User: The target is a histidine kinase/HSP90-like ATPase domain-containing protein from unclassified candidate division NC10, possibly just one domain of it.

Target sequence: MTQGLEPLPSQVGEIHLGMALERVLTCLGNVLFDEFPFVGGTTCIRHTLDPGSSPFESVTYCFAEERLFSVIWENATTDPLASSIARFGPPALRRDQGGGAGLAFLEHRWQQGDVDFIVTDFPGQDGTHSFAVEMCDARVKRGLALQTQAAEGGMGDTP

Starting minibinder: MSNREFYNDLKDLLDKAITDPEFTKEDLAKELVKIFEKHGKKRKYYYIYVKFAYYFFEFKKKR

Co-folded model of the target and the binder:
């Protein structure tokens, strides 16, 4: 039996990638959340996590065609990179995604089949860092991006 | 309710950033900061929008 590296997660508790929106809401129960439309005809729900129970301040669930394709844990002050490497081995990709006005970030990505696991470091203006972890269906995410590229003006012009 | 205008502004910006061939990464960064300031939002709480915007920006056909 191989001991050490874990497969990339595609679920957390009872919530799994591909799960229907209404099932996710049932799993979440009476949690208060913001619901908002997003790019590519997606919908996201976001709720604040209990400070005593999580290193992350919030979690966002993103849905395409009412199916969960991404879960994002947001705004940790503890860097999750070392523990992720211990769990999954070295990342497949490391990218510096630069931008003006102090909005740059550093991304580490693991990929197994259709699942991506992504650790992102967001440096603040004051030298502090905020970290995020994403578990996503890479096939769905790529499809959304390609669809947006092919349909010039479509997403931006859709009321 | 208080967040609806913020999310709508973000959605409108991201739609423009994706579809407008003259819109640059610098334009996106400046506009994101303006929206955060307009609505009193701390940047760190909304980094997902920055990341998605840049991810989708990579698929843009013209610059």
């Amino acid at each position: 039996m191989t001991q050490g590296l874990e497969p990339l997660p595609s679920q957390v508790g009872e919530i799994h990638l591909g799960m229907a929106l209404e099932r996710v809401l049932t799993c979440l129960g009476n949690v208060l959340f913001d619901e908002f439309p997003f790019v590519g005809g997606t919908t996201c729900i976001r709720h604040t996590l209990d400070p005593g129970s999580s290193p992350f301040e919030s979690v966002t669930y993103c849905f395409a065609e009412e199916r969960l394709f991404s879960v994002i844990w947001e705004n940790a002050t503890t860097d999750p990179l070392a523990s992720s490497i211990a769990r999954f081995g070295p990342p497949a990709l490391r990218r510096d995604q630069g931008g003006g006005a102090g909005l740059a970030f550093l991304e580490h990505r693991w990929q197994q089949g259709d699942v991506d696991f992504i650790v992102t470091d967001f440096p603040g203006q004051d030298g502090t860092h905020s970290f995020a972890v994403e578990m996503c269906d890479a096939r769905v995410k790529r499809g959304l991006a390609l669809q947006t590229q092919a349909a010039e003006g479509g997403m931006g012009d859709t009321p | 309710m208080s967040n609806r205008e913020f999310y709508n502004d973000l959605k409108d910006l991201l739609d423009k950033a994706i579809t407008d061939p003259e819109f640059t990464k610098e334009d996106l960064a400046k506009e994101l900061v303006k929206i955060f300031e307009k609505h009193g939002k701390k940047r760190k709480y909304y980094y997902i929008y920055v990341k998605f915007a840049y991810y989708f920006f990579e698929f843009k056909k013209k610059r």

Where does the binder sit?

Reply: Its third helix lies across a sheet bearing target Phe38, Ile72, Phe105 and Phe122, and reaches the target helix around Lys141. Its first helix meets target Phe36 to Val39, and its second meets the loop around target Gly100. All structures and binding effects here are model predictions, which experiments might not reproduce.

User: What does p.Tyr54Lys do in the third helix?

Reply: It is predicted to destabilize the complex. Binder Tyr54 rests against target Phe105, whereas the lysine version cannot be placed reliably. A charge may be unwelcome beside that nonpolar ring. The starting design remains the running best.

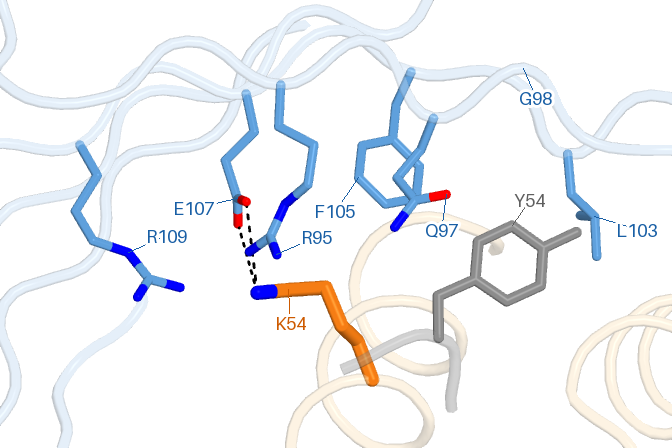
The p.Tyr54Lys site near target Arg95, Phe105 and Glu107, with the old side chain gray, the new one orange and target residues blue. The close-ups each come from a single predicted structure, whose polar contacts are dashed; a bond that most other predictions lack is treated as absent in the text.

User: And p.Tyr46Arg/p.Tyr55Gln, in the same helix?

Reply: The pair is predicted to destabilize the complex and is dropped. Binder Tyr46 lies against target Arg46, and binder Tyr55 against target Lys141. No dependable pose emerges without them. Losing ring surface or bringing two arginines together could be responsible, but the swaps cannot be separated.

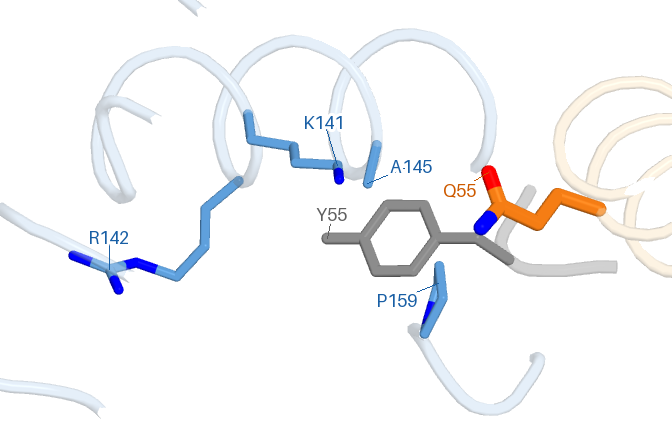
The p.Tyr55Gln swap beside target Lys141, Arg142 and Ala145.

User: How about p.Phe52Trp/p.Glu58Arg?

Reply: Predicted stability is about the same, so neither is kept. At binder position 52, tryptophan retains target Phe38 and Lys141 while trading Cys62 and Ile72 for Val39 and Phe69. Binder Glu58 forms a salt bridge with target Arg95, where arginine puts a like charge instead. Either that bridge matters little or other changes offset its loss.

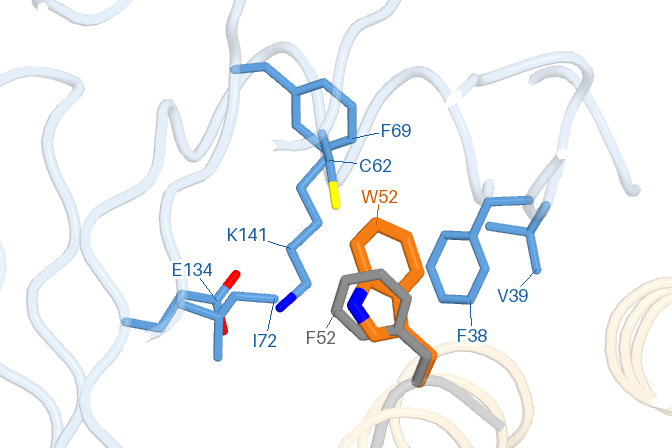
The p.Phe52Trp swap among target Phe38, Phe69, Ile72 and Lys141.

User: What happens with p.Ala29Val/p.Glu58Leu?

Reply: These swaps are predicted to destabilize the complex and are discarded. Binder Ala29, in the second helix, sits against target Gly100, and leucine cannot reproduce the salt bridge to target Arg95. Valine might crowd the loop, but the new pose is too uncertain to tell.

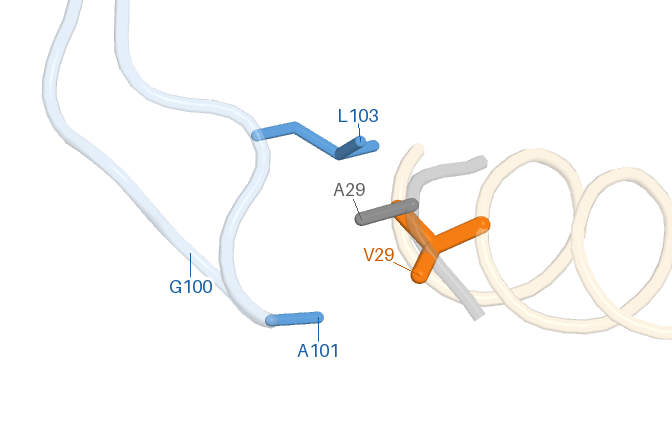
The p.Ala29Val swap near target Gly100, Ala101 and Leu103.

User: What about p.Tyr45Trp, early in the third helix?

Reply: It leaves predicted stability essentially unchanged. Binder Tyr45 has a backbone hydrogen bond with target Arg46, while tryptophan leans against that residue instead. The exchange seems even, and tyrosine stays.

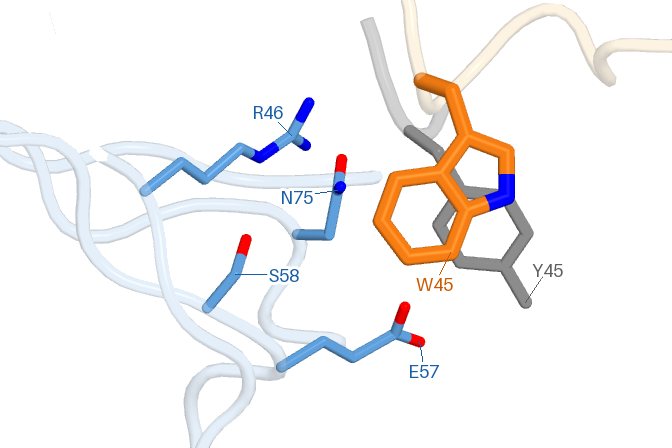
The p.Tyr45Trp swap near target Arg46, Glu57 and Asn75.

User: And p.Phe52Leu/p.Lys61Asn?

Reply: The complex is predicted to be about as stable, so the running best stands. Leucine keeps only target Phe38 among binder Phe52's partners, losing Cys62, Ile72 and Lys141. Binder position 61 has no lasting target contact either way. The contacts do not explain why the smaller side chain is tolerated.

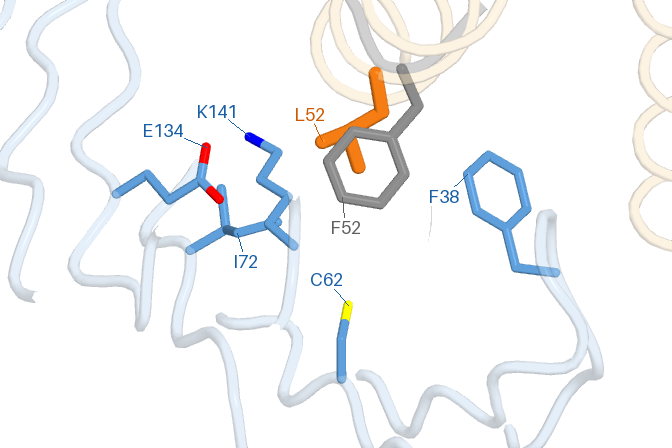
The p.Phe52Leu swap among target Phe38, Cys62, Ile72 and Lys141.

User: How does p.Phe56Met fare?

Reply: No real change in stability is predicted, and it is not adopted. Binder Phe56 touches target Val39, whereas flexible methionine reaches Ala145 and Thr148. The third helix gains hydrogen bonds to target Glu57 and the Pro37 backbone, while the first loses some contacts, perhaps evening things out.

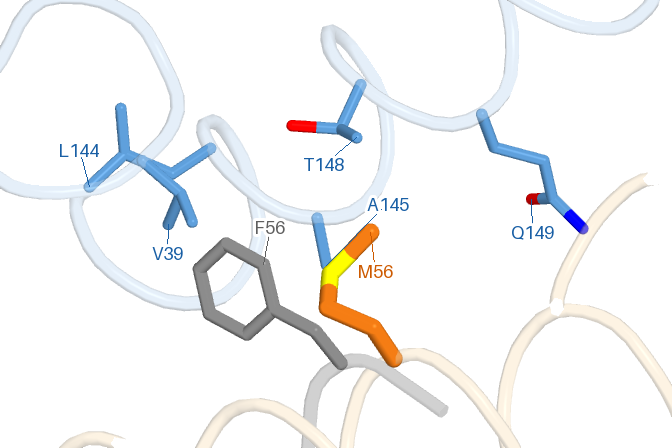
The p.Phe56Met swap near target Val39, Ala145 and Thr148.

User: What of p.Lys61Met, near the binder's end?

Reply: This is predicted to be neutral, so lysine stays. Neither side chain engages the target steadily, which probably explains it. Far away, binder Tyr7 shifts from target Asp34 toward Pro37 at no evident cost.

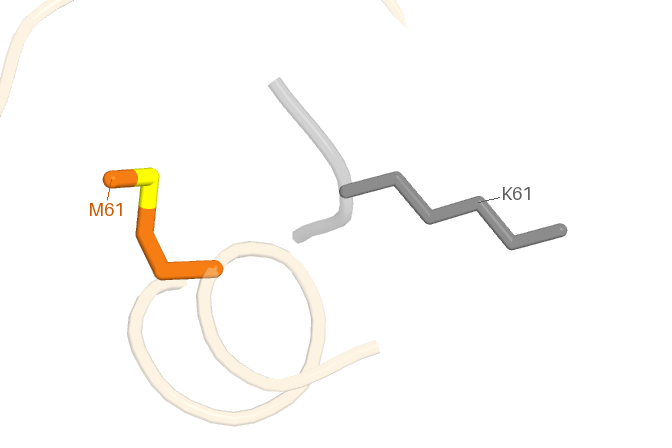
The p.Lys61Met swap with the old binder laid onto the new pose and no target residue close enough to draw.

User: What does p.Tyr54Val do?

Reply: Predicted stability holds about level, and the swap is set aside. Valine maintains the contact that binder Tyr54 makes with target Phe105. Taken with the lysine result, this suggests that nonpolar surface matters more here than an aromatic ring.

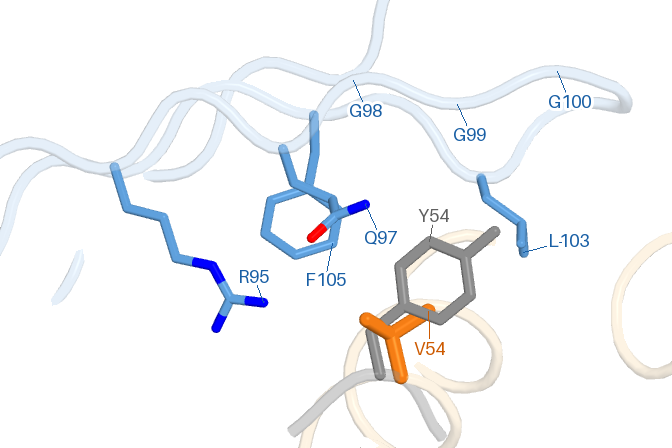
The p.Tyr54Val swap near target Gly98, Leu103 and Phe105.

User: And p.Tyr7His/p.Tyr49Trp, in the first and third helices?

Reply: Together they make little predicted difference, and neither is retained. Histidine keeps binder Tyr7's contact with target Phe36 but loses Asp34, including a hydrogen bond. Tryptophan, like binder Tyr49, nestles against target Phe36 and Phe38. This aromatic patch apparently accepts other rings.

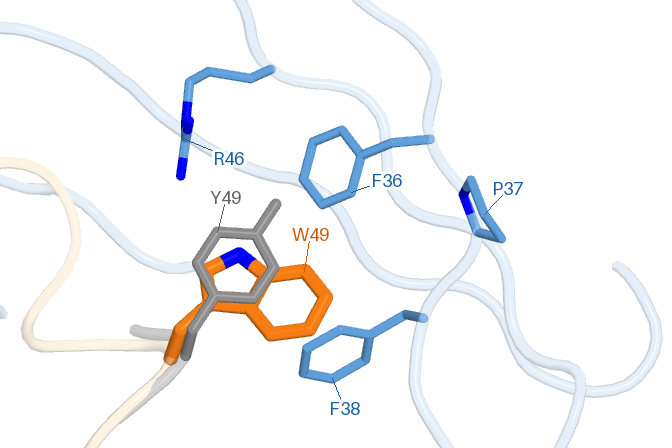
The p.Tyr49Trp swap beside target Phe36, Pro37 and Phe38.

User: What follows from p.Lys51Val?

Reply: The prediction is for roughly equal stability, so lysine remains. Binder Lys51 forms salt bridges with target Glu107 and Glu134 and a hydrogen bond with Thr120. Valine gives those up, keeps target Phe122 and adds Phe105. Nonpolar contact may compensate, especially as burying charges carries a cost of its own.

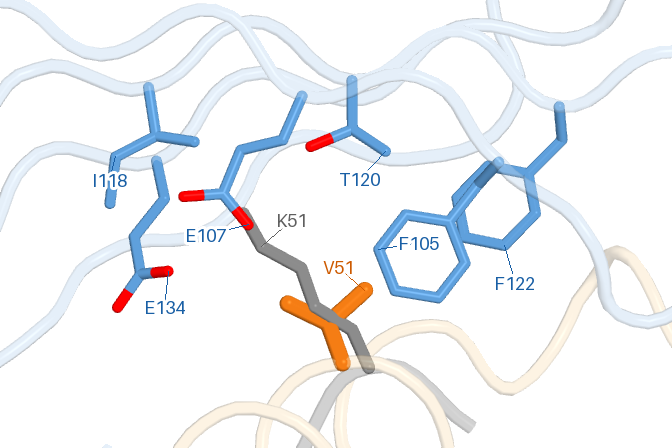
The p.Lys51Val swap among target Phe105, Glu107, Phe122 and Glu134.

User: How about p.Tyr7Val/p.Val33Glu?

Reply: This combination is predicted to destabilize the complex and is left behind. Binder Tyr7 normally meets target Asp34 and Phe36, while binder Val33, in the second helix, grazes target Ala101 and Leu103. The variant has no trustworthy pose. The lost ring, the new charge near a nonpolar loop, or both could be responsible.

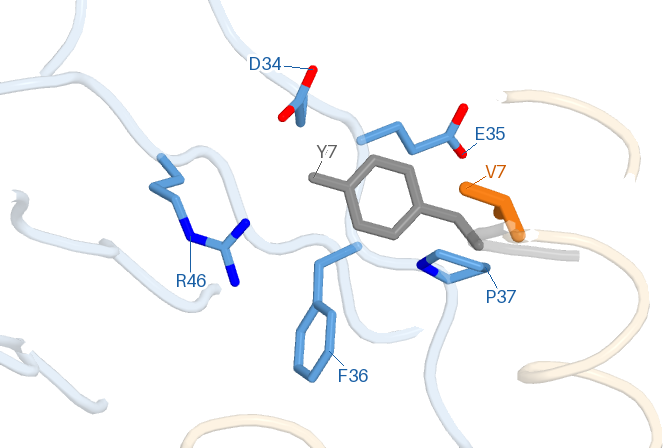
The p.Tyr7Val swap near target Asp34, Phe36 and Pro37.

User: What about p.Lys11Asn, in the first helix?

Reply: It is predicted to stabilize the complex greatly, and becomes the running best. Binder Lys11 rests on target Pro37, whereas asparagine only brushes Phe38 and Val39. Binder Tyr7 leaves target Asp34 and gains Pro37, binder Leu14 loses target Phe38, and binder Tyr49 and Tyr54 gain target Val39 and Gly98, respectively. A shorter side chain may let the binder settle differently, though asparagine's own contacts do not explain so large a gain.

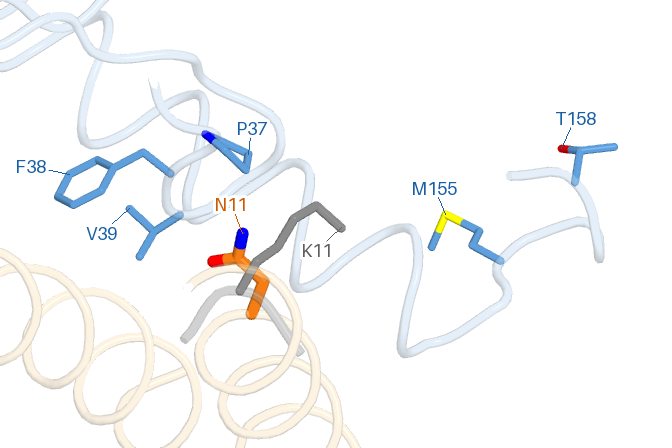
The p.Lys11Asn swap near target Pro37, Phe38 and Val39.

User: On that background, what does p.Phe52Tyr/p.Glu58Asn do?

Reply: The pair is predicted to stabilize the complex further, and both swaps join the running best. Binder Tyr52 keeps most of phenylalanine's neighbors, loses target Ile72, and adds hydrogen bonds to target Ser70 and Glu134. Binder Glu58 has no steady partner on this background, while asparagine hydrogen-bonds to target Gln97. A hydroxyl plausibly suits the pocket's polar edge, but either swap could supply the gain.

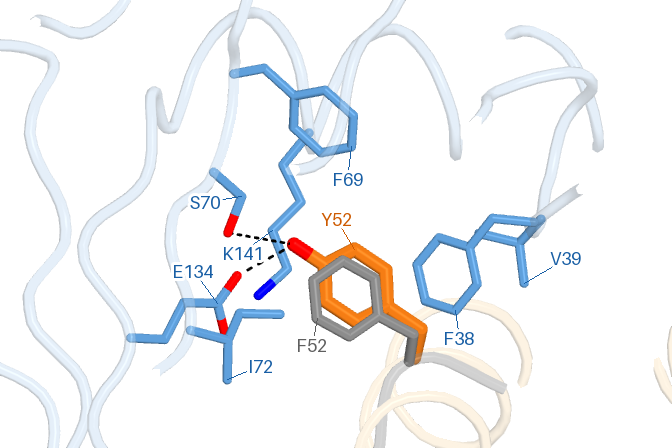
The p.Phe52Tyr swap among target Phe38, Ser70, Glu134 and Lys141.

User: And p.Tyr7Ile/p.Phe59Ser?

Reply: That is predicted to destabilize the complex, so the running best is unchanged. At binder position 7, isoleucine keeps target Pro37 but loses Phe36. Binder Phe59 spreads over target Arg142, Ala145, Leu146 and Gln149, whereas serine makes only a backbone hydrogen bond with Gln149. Lost ring surface is a likely cause, though the share of each position is unknown.

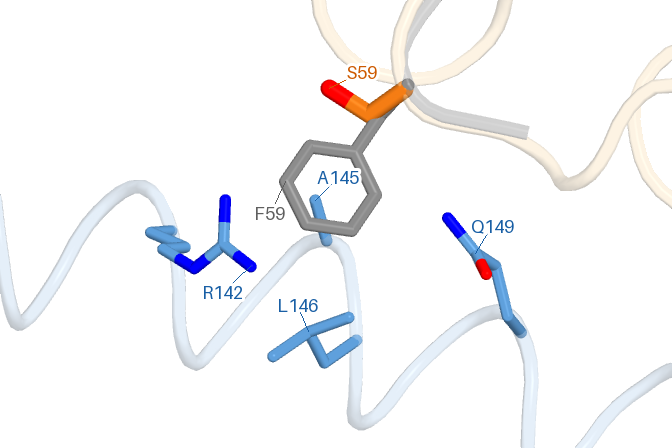
The p.Phe59Ser swap beside target Arg142, Ala145, Leu146 and Gln149.

User: What does p.Lys30Asn do in the second helix?

Reply: It hardly alters predicted stability and is not carried forward. Both side chains merely skim target Ala101. Target Leu103 gains binder Phe36 and Val50 as neighbors but loses binder Ala29, apparently an even trade.

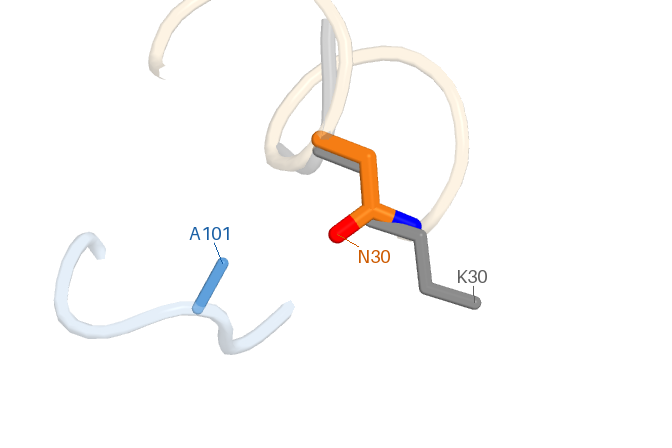
The p.Lys30Asn swap near target Ala101.

User: How does p.Thr19Ile/p.Arg63Gln fare?

Reply: Stability is predicted to stay much the same, so neither is kept. Neither original residue holds a steady target contact. Binder Ile19, in the first helix, reaches target Glu152, and binder Gln63, at the chain's end, hydrogen-bonds to target Gln149. These peripheral contacts may be too exposed to add much.

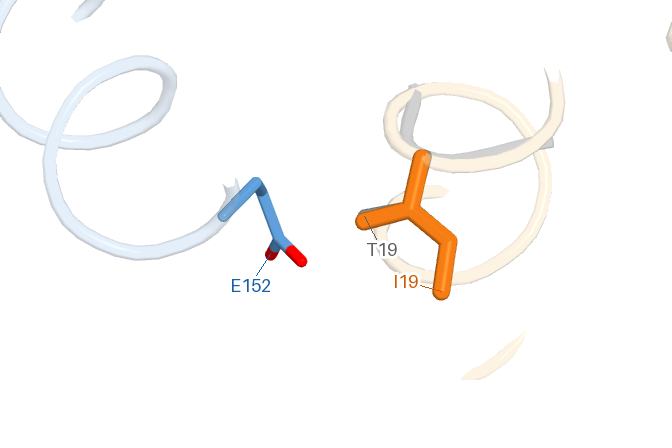
The p.Thr19Ile swap near target Glu152.

User: Which design comes out best overall?

Reply: The one carrying p.Lys11Asn/p.Phe52Tyr/p.Glu58Asn. It has a confidently modelled interface and is predicted to form a much more stable complex than the start.

Final sequence: MSNREFYNDLNDLLDKAITDPEFTKEDLAKELVKIFEKHGKKRKYYYIYVKYAYYFFNFKKKR

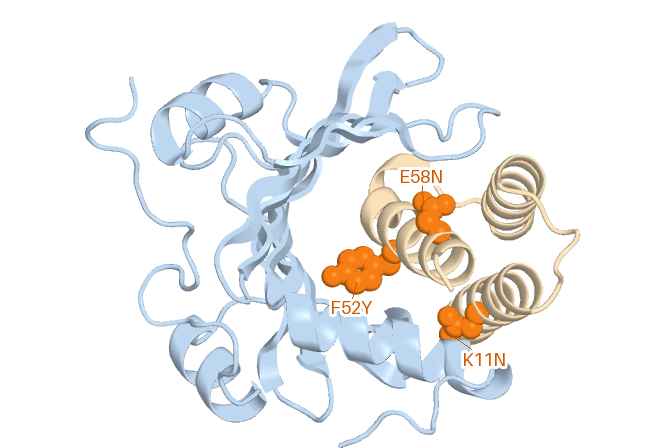
The whole final complex, with the target pale blue, the binder pale orange and side chains that differ from the start as orange spheres.

User: What does this target want from a binder?

Reply: The predictions favor a helix that lays nonpolar side chains across the sheet. Binder Tyr47, Ile48, Tyr49 and Val50 together cover target Phe36, Phe38, Ile72, Phe105 and Phe122. Binder position 54 takes tyrosine or valine against target Phe105, and position 51 takes either lysine for the target glutamates or valine for the neighboring rings. Binder Tyr55, Phe56 and Phe59 cover the target helix, with methionine tolerated at 56.

The clearest single preference is asparagine over lysine at binder position 11. Binder Tyr52 and Asn58 are favored as a pair, offering hydrogen bonds to target Ser70, Glu134 and Gln97.

The predictions argue against lysine at binder position 54. More tentatively, because those swaps come in pairs, they discourage removing the rings at binder positions 7, 46, 55 and 59, or putting extra bulk at 29, glutamate at 33 or leucine at 58. The swaps at peripheral binder positions 19, 30, 61 and 63 bring no predicted benefit.